Our starting design is a minibinder of 63 residues that lays a sheet and a helix against its target, a gamma-glutamylcyclotransferase from Burkholderiales. Every structure and every effect on binding here comes from a computational prediction, and none has been measured.

The target's sequence is: MFSSSTLRRGEANDINRLQPAPRYLGQARIGGVLYDLGPYPGLVLGGAEPVLGEVYAIAPELERQLDVIEEVAPVPSGEYARRHVELVLDGRPLRCLVYEIDPARVRGRPRITTGDWLQRR

The binder starts as: MKKFKELKSRYIEDENVKLGIAEDEDGEEWFFWVDEDGNEYYIPLSNMSDKAAKYYLKLIEEQ

Backbone model:
Amino acid sequence: MFSSSTLRRGEANDINRLQPAPRYLGQARIGGVLYDLGPYPGLVLGGAEPVLGEVYAIAPELERQLDVIEEVAPVPSGEYARRHVELVLDGRPLRCLVYEIDPARVRGRPRITTGDWLQRR
Amino acid sequence: MKKFKELKSRYIEDENVKLGIAEDEDGEEWFFWVDEDGNEYYIPLSNMSDKAAKYYLKLIEEQ
């Protein structure tokens, strides 16, 4: 999975605190826009601008927990949706789970122009 | 095998799912759900963000 959000290492919902533990694969960039929602960002996919994120290999049980944390299952809130993106990491093509915010939820919110939640100033 | 005591639950008709809160033997609270096939899933509330925990608690306690 690809995370550009509070699930990143050292952030509020750091994925590395969950069980079974993820395996960090590296950093990658994908096309999209990060929006600043205050306590967390929202990613909208598409376009030429890069968004920096961390890539993790995760077990199905951890994926289930992430779906709950992102409110996409068992009862979707409608804020986030599951998406898959294609990226290349260390010369390997990967298909990664990513959570995209509903674009209506970011209307009028500031963009994180660095494309990096950790450099949002 | 972990043993749970159900504290509260609600059936969500539109999703065909039972949501709830259960307590383990150590007194820790878990969010759980039962899908339409009867499979049960448990996640500690401590593994959830405050935002997500509030969302599910509201669903369980609504009516």

On the binder's sheet, Phe31, Trp33, Tyr41 and Ile43 cover a target helix bearing Arg64, Gln65 and Val68. On the binder's helix, Lys51, Tyr55 and Tyr56 reach the target loop running from Glu71 to Glu79. Every swap is made in the binder, and each design is compared with the best so far, which we call the parent sequence.

We begin with lysine in place of Glu15 and glutamate in place of Tyr56. Glu15 rests on the target's Val75, while Tyr56 lies against Val68 and Pro74 and hydrogen-bonds to the backbone of Val68 and Ala73. The calculation disfavors the pair. Lys15 still reaches Val75, but Glu56 only grazes the target, so the lost ring and hydrogen bonds are the likelier cause.

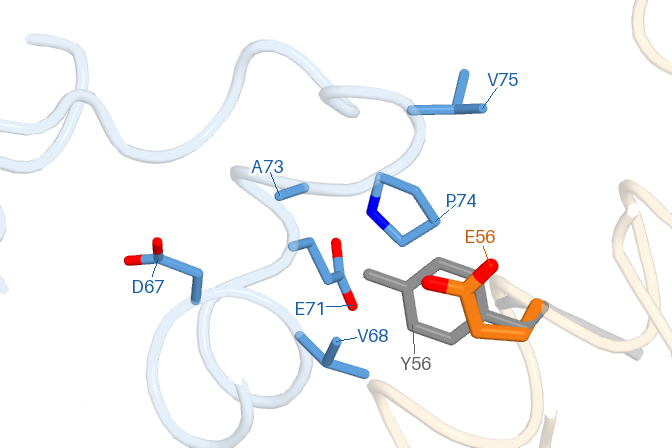
Glutamate (orange) in place of Tyr56 (gray), with target residues including Val68, Ala73 and Pro74 in blue. In every panel, a dashed line is a polar contact in that particular model; the description keeps to bonds found in a majority of the models.

The next design has leucine in place of Tyr41 and isoleucine in place of Tyr55. Tyr41 leans on the target's Arg64. Tyr55 contacts the target's Glu71 and Ser77 and hydrogen-bonds to the backbone of Val75, Pro76 and Ser77. This design is far less likely to bind, by the model, which cannot place it reliably. Isoleucine's side chain cannot make those bonds, though either swap could contribute.

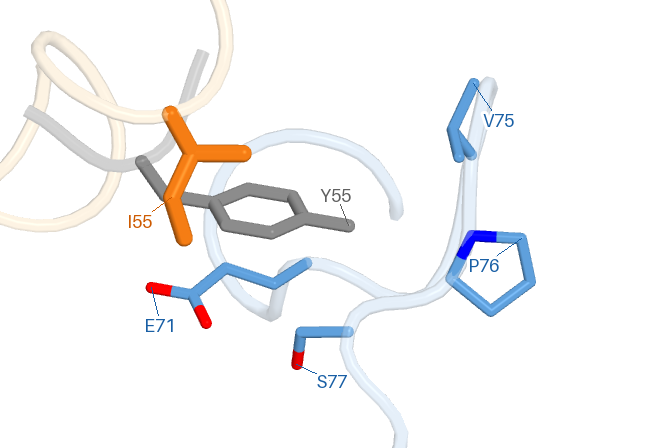
Isoleucine in place of Tyr55, beside the target's Glu71, Val75, Pro76 and Ser77.

Now take aspartate in place of Trp33, with serine in place of Tyr55. The tryptophan spans the target's Arg64, Val68 and Pro74, and the tyrosine holds the loop backbone. The combination is computed to be unfavorable. Asp33 forms a salt bridge with Arg64 and still touches Pro74, while the target's Glu71 gains a hydrogen bond from Ser55 and a contact from the binder's Ala52. These additions apparently fall short of replacing two aromatic side chains.

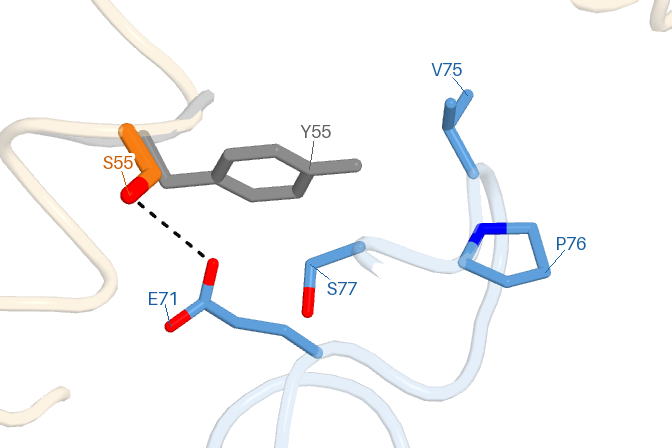
Serine in place of Tyr55, with the target's Glu71 and Val75 through Ser77.

What about serine in place of Ala52, which touches the target's Ile69, and asparagine in place of the loop-binding Tyr55? Together they are predicted to destabilize the complex severely, and no dependable arrangement emerges. A hydroxyl may suit the greasy Ile69 poorly, and asparagine is probably too short to do tyrosine's job, but we cannot separate the two effects.

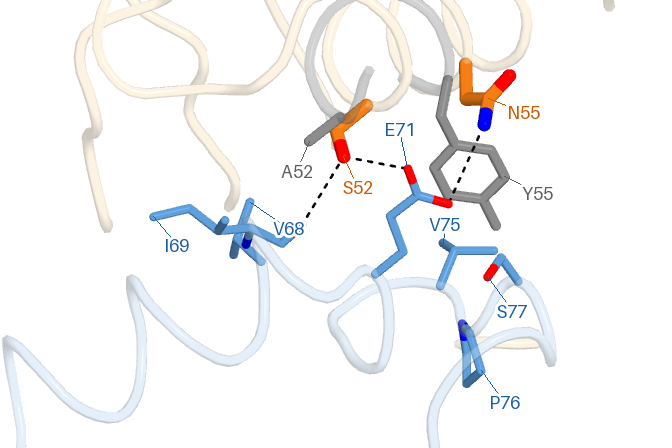
Serine in place of Ala52 and asparagine in place of Tyr55, near the target's Ile69, Glu71 and Ser77.

Here is a single swap, lysine in place of Trp33, whose ring covers the target's Arg64, Val68 and Pro74. The calculation strongly disfavors it, leaving the binder's position uncertain. Lysine gives up a broad nonpolar face and brings positive charge toward Arg64. Repulsion there might explain why the design with aspartate at this position suffers less.

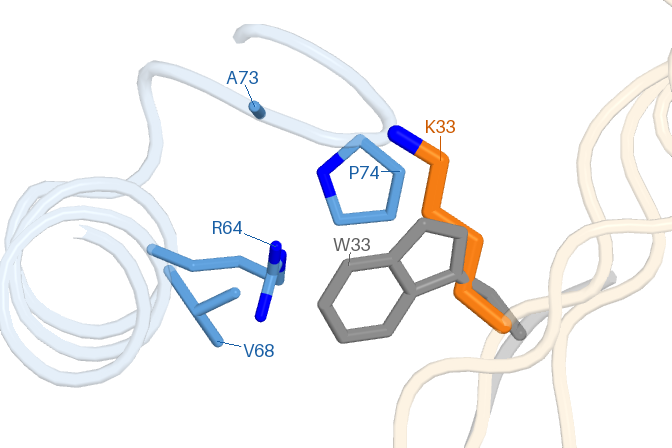
Lysine in place of Trp33, laid onto the earlier design's pose beside the target's Arg64, Val68 and Pro74.

Histidine in place of Tyr55 changes the ring that bonds to the target's backbone from Val75 to Ser77. It is predicted to be damaging. His55 keeps the packing against Glu71 and Ser77 and the bond to Val75, but loses the bonds to Pro76 and Ser77. Tyrosine's longer reach and its hydroxyl seem to matter.

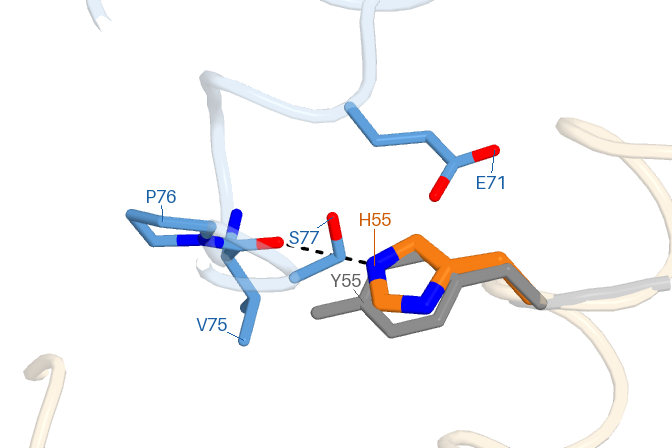
Histidine in place of Tyr55, next to the target's Glu71, Val75, Pro76 and Ser77.

We move to tyrosine in place of Glu15 and isoleucine in place of Leu19. Both old residues touch the target's Val75, and Leu19 also meets Pro74. The calculation favors this design, and it becomes the parent sequence. Tyr15 lies across Val75 and Pro76, while Ile19 hardly reaches the target. Aromatic rings often pack well against proline, a plausible source of the gain, although neither swap is tested alone.

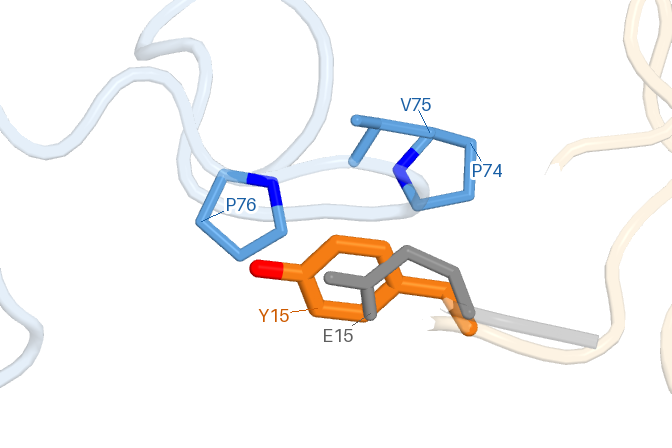
Tyrosine in place of Glu15, by the target's Pro74, Val75 and Pro76.

On that background come alanine in place of Ser49 and serine in place of Tyr56. Ser49 only brushes the target's Asn13, whereas Tyr56 presses on Val68 and bonds to the backbone there and at Ala73. The result is computed to be highly unfavorable, with no trustworthy placement. Suspicion falls mainly on position 56, which has much more contact to lose.

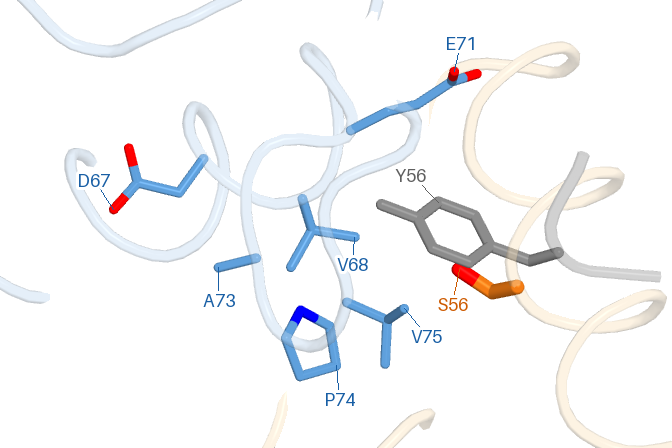
Serine in place of Tyr56, among target residues including Val68, Ala73 and Pro74.

In the sheet, consider alanine in place of Val17 and leucine in place of Phe31. Both old side chains touch the target's Pro74, and Phe31 also meets Val68. By the model, binding becomes much less likely, and the docking is unresolved. Shrinking both residues probably thins the nonpolar surface on which Pro74 rests.

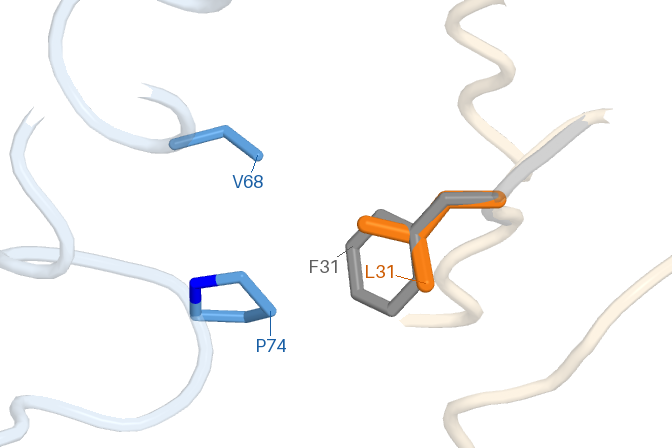
Leucine in place of Phe31, overlaid on the earlier design's pose with the target's Val68 and Pro74.

In the helix, we have methionine in place of Lys51 and tryptophan in place of Ala52. Lys51 lies along the target's Tyr40 and forms salt bridges with Glu71 and Glu79, while Ala52 sits against Ile69. These swaps are predicted to be very damaging, and the model finds no convincing fit. Methionine cannot form salt bridges, and tryptophan may be too bulky for alanine's space.

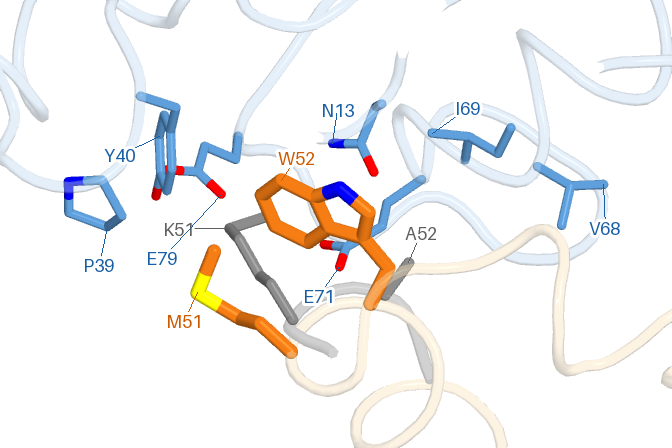
Methionine in place of Lys51 and tryptophan in place of Ala52, near the target's Tyr40, Ile69, Glu71 and Glu79.

Another design puts leucine in place of Ile19, which skims the target's Pro74 and Val75, and arginine in place of Lys51, the partner of those two glutamates. It is disfavored by the calculation. Yet Leu19 regains contact with Val75, and Arg51 keeps the salt bridges while also reaching the target's Tyr80. The contacts do not explain this loss.

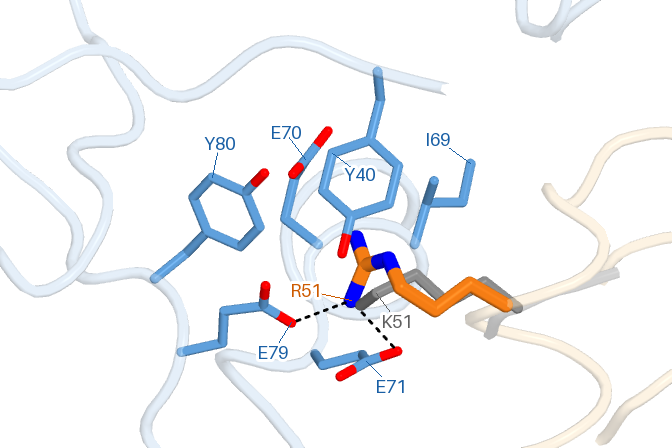
Arginine in place of Lys51, with the target's Tyr40, Glu71, Glu79 and Tyr80.

Next come histidine in place of Asn47, which touches the target's Leu18, and leucine in place of the salt-bridging Lys51. The pair is predicted to destabilize the complex. His47 still meets Leu18, and Leu51 still meets the target's Tyr40, so the missing charge pairing with Glu71 and Glu79 is the likeliest reason.

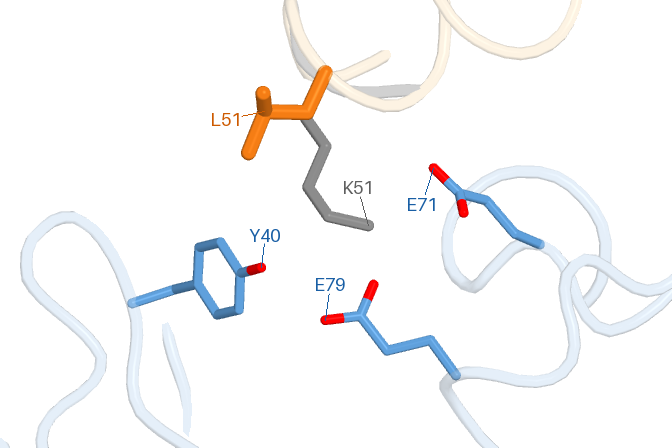
Leucine in place of Lys51, beside the target's Tyr40, Glu71 and Glu79.

Arginine in place of Lys51 now appears with isoleucine in place of Tyr55, changing the residues that hold the target's glutamates and loop backbone. The calculation heavily disfavors this design and leaves its orientation in doubt. Both designs containing Ile55 fare very badly, which suggests that a branched aliphatic residue is a poor substitute here, though each carries a second swap.

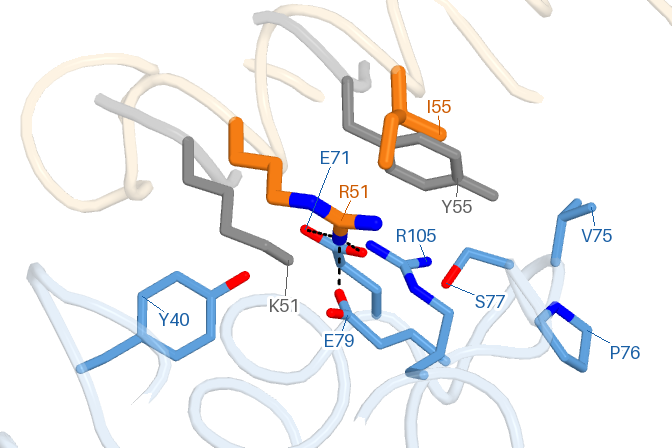
Arginine in place of Lys51 and isoleucine in place of Tyr55, near the target's Tyr40, Glu71, Ser77 and Glu79.

Take lysine in place of Tyr56, the ring that rests on the target's Val68 and bonds to nearby backbone. This swap alone is computed to be strongly unfavorable, with no reliable structure to inspect. Together with the glutamate and serine designs, it suggests that this site needs a large ring, and that hydrogen-bonding ability alone is insufficient.

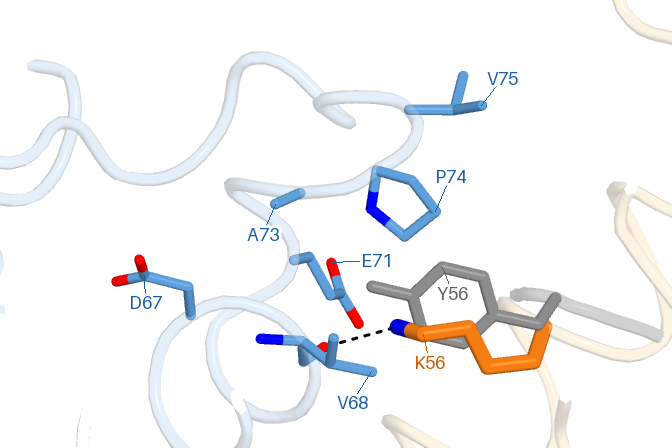
Lysine in place of Tyr56, with target residues including Asp67, Val68 and Ala73.

Valine in place of Glu23 alters a strand position that has no consistent contact with the target. It is predicted to be tolerated, with essentially no change, and the parent sequence keeps its glutamate. Valine finds no steady partner either, presumably because the position lies outside the interface.

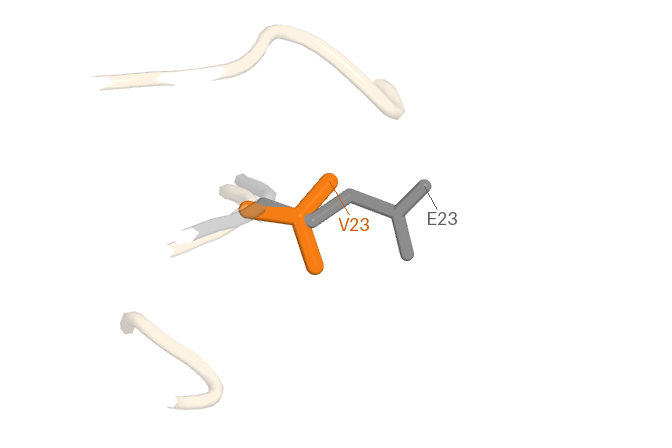
Valine in place of Glu23, with no target residue near enough to draw.

Then we have leucine in place of Met48, a loop residue in only glancing contact with the target's Asn13 and Val68. The swap is predicted to stabilize the complex, and it joins the parent sequence. Leu48 settles against Val68 and Ile69. Its compact, branched shape probably fits this nonpolar patch of helix better than flexible methionine does.

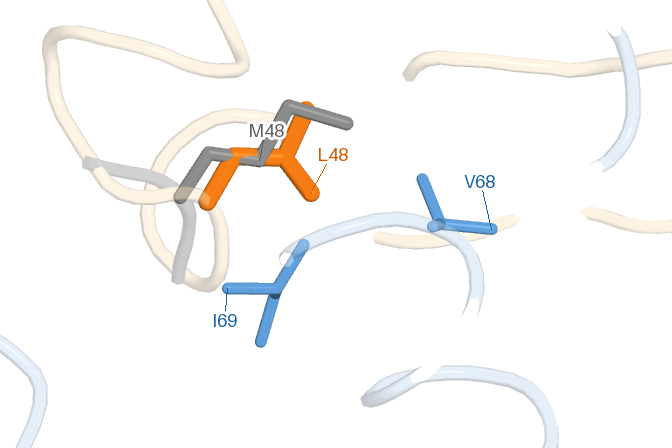
Leucine in place of Met48, next to the target's Val68 and Ile69.

Now consider lysine in place of Glu36 and tryptophan in place of Tyr56. Glu36 has no regular partner on the target, while Tyr56 packs against Val68 and bonds to the backbone of Val68 and Ala73. This design is more likely to bind, by the model, and both swaps are carried forward. Trp56 loses the Ala73 bond but keeps the one to Val68, and it spreads over Val68, Ala73, Pro74 and Val75. The binder's Val17 also picks up contact with Pro74. Since Lys36 makes no lasting contact, the larger ring is the likelier explanation, though its effect is not isolated.

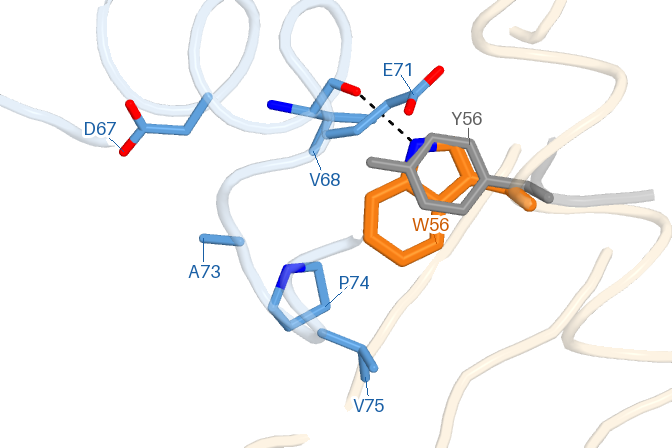
Tryptophan in place of Tyr56, beside the target's Val68, Ala73, Pro74 and Val75.

Phenylalanine in place of Tyr41 removes the hydroxyl from the ring lying on the target's Arg64. The effect is computed to be about neutral, so the parent sequence stays as it is. Phe41 makes the same contact, suggesting that the hydroxyl adds little.

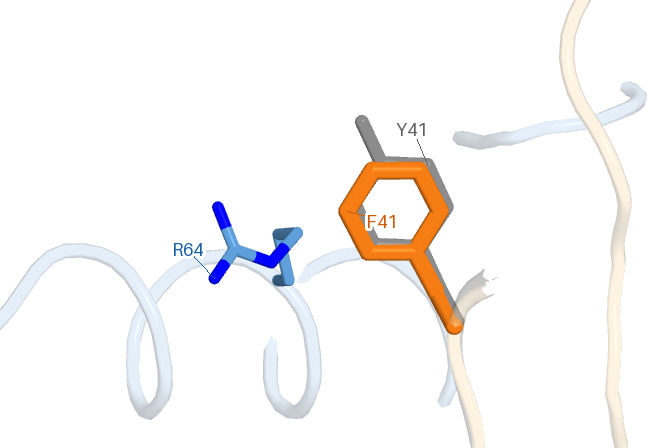
Phenylalanine in place of Tyr41, by the target's Arg64.

With glutamine in place of Tyr41 and aspartate in place of Lys51, we change the ring on the target's Arg64 and the charge paired with its Glu71 and Glu79. The design is predicted to be damaging. Gln41 hydrogen-bonds to Arg64, but Asp51 scarcely reaches the target's Tyr40 and Glu71, and the salt bridges are gone. A short acidic side chain is probably ill suited to this acidic site, and losing the ring may add to the cost.

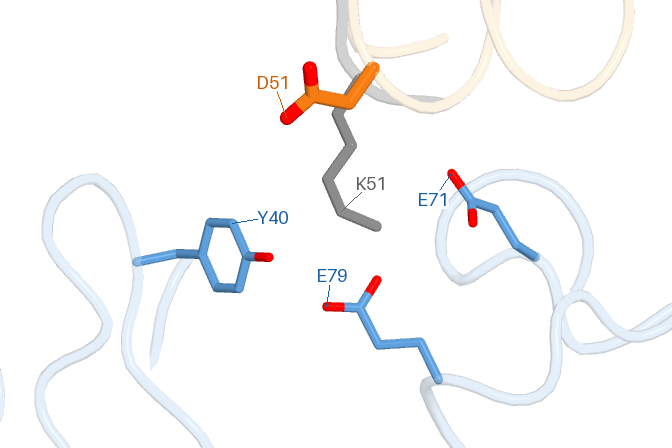
Aspartate in place of Lys51, with the target's Tyr40, Glu71 and Glu79.

The best design overall therefore carries Tyr15, Ile19, Lys36, Leu48 and Trp56. The calculation favors it by a wide margin over the start and predicts its interface with confidence.

Its sequence is: MKKFKELKSRYIEDYNVKIGIAEDEDGEEWFFWVDKDGNEYYIPLSNLSDKAAKYWLKLIEEQ

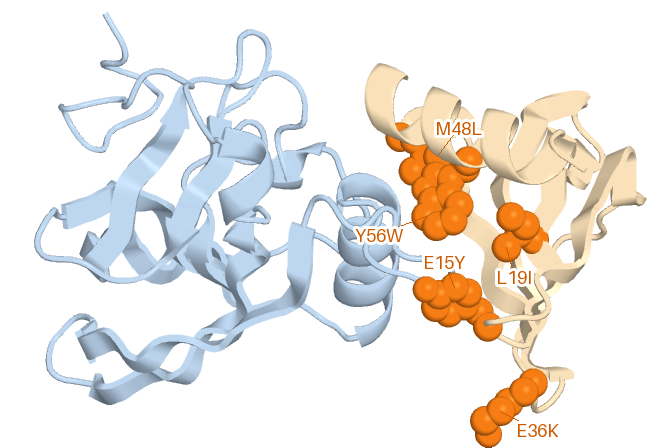
The whole final complex, with the target in pale blue, the binder in pale orange and the side chains that differ from the start as orange spheres.

So what does this target want from a binder? The predictions favor broad nonpolar cover over its Val68 and Ile69 and its loop from Ala73 to Pro76. On the binder, that means Phe31 and Trp33 in the sheet, leucine at 48, and at 56 a large ring that can donate a hydrogen bond, with tryptophan in the best design. Tyrosine at 15 appears to extend that cover. They also favor two polar anchors: tyrosine at 55 for the target's loop backbone, and lysine at 51 for its Glu71 and Glu79. Binder position 41 accepts either tyrosine or phenylalanine, and position 52 is probably best left as alanine.

The designs that the predictions disfavor put small or charged residues where the central rings sit, trim the sheet beneath the target's Pro74, or give up the binder's Lys51, even when they gain a new contact along the way.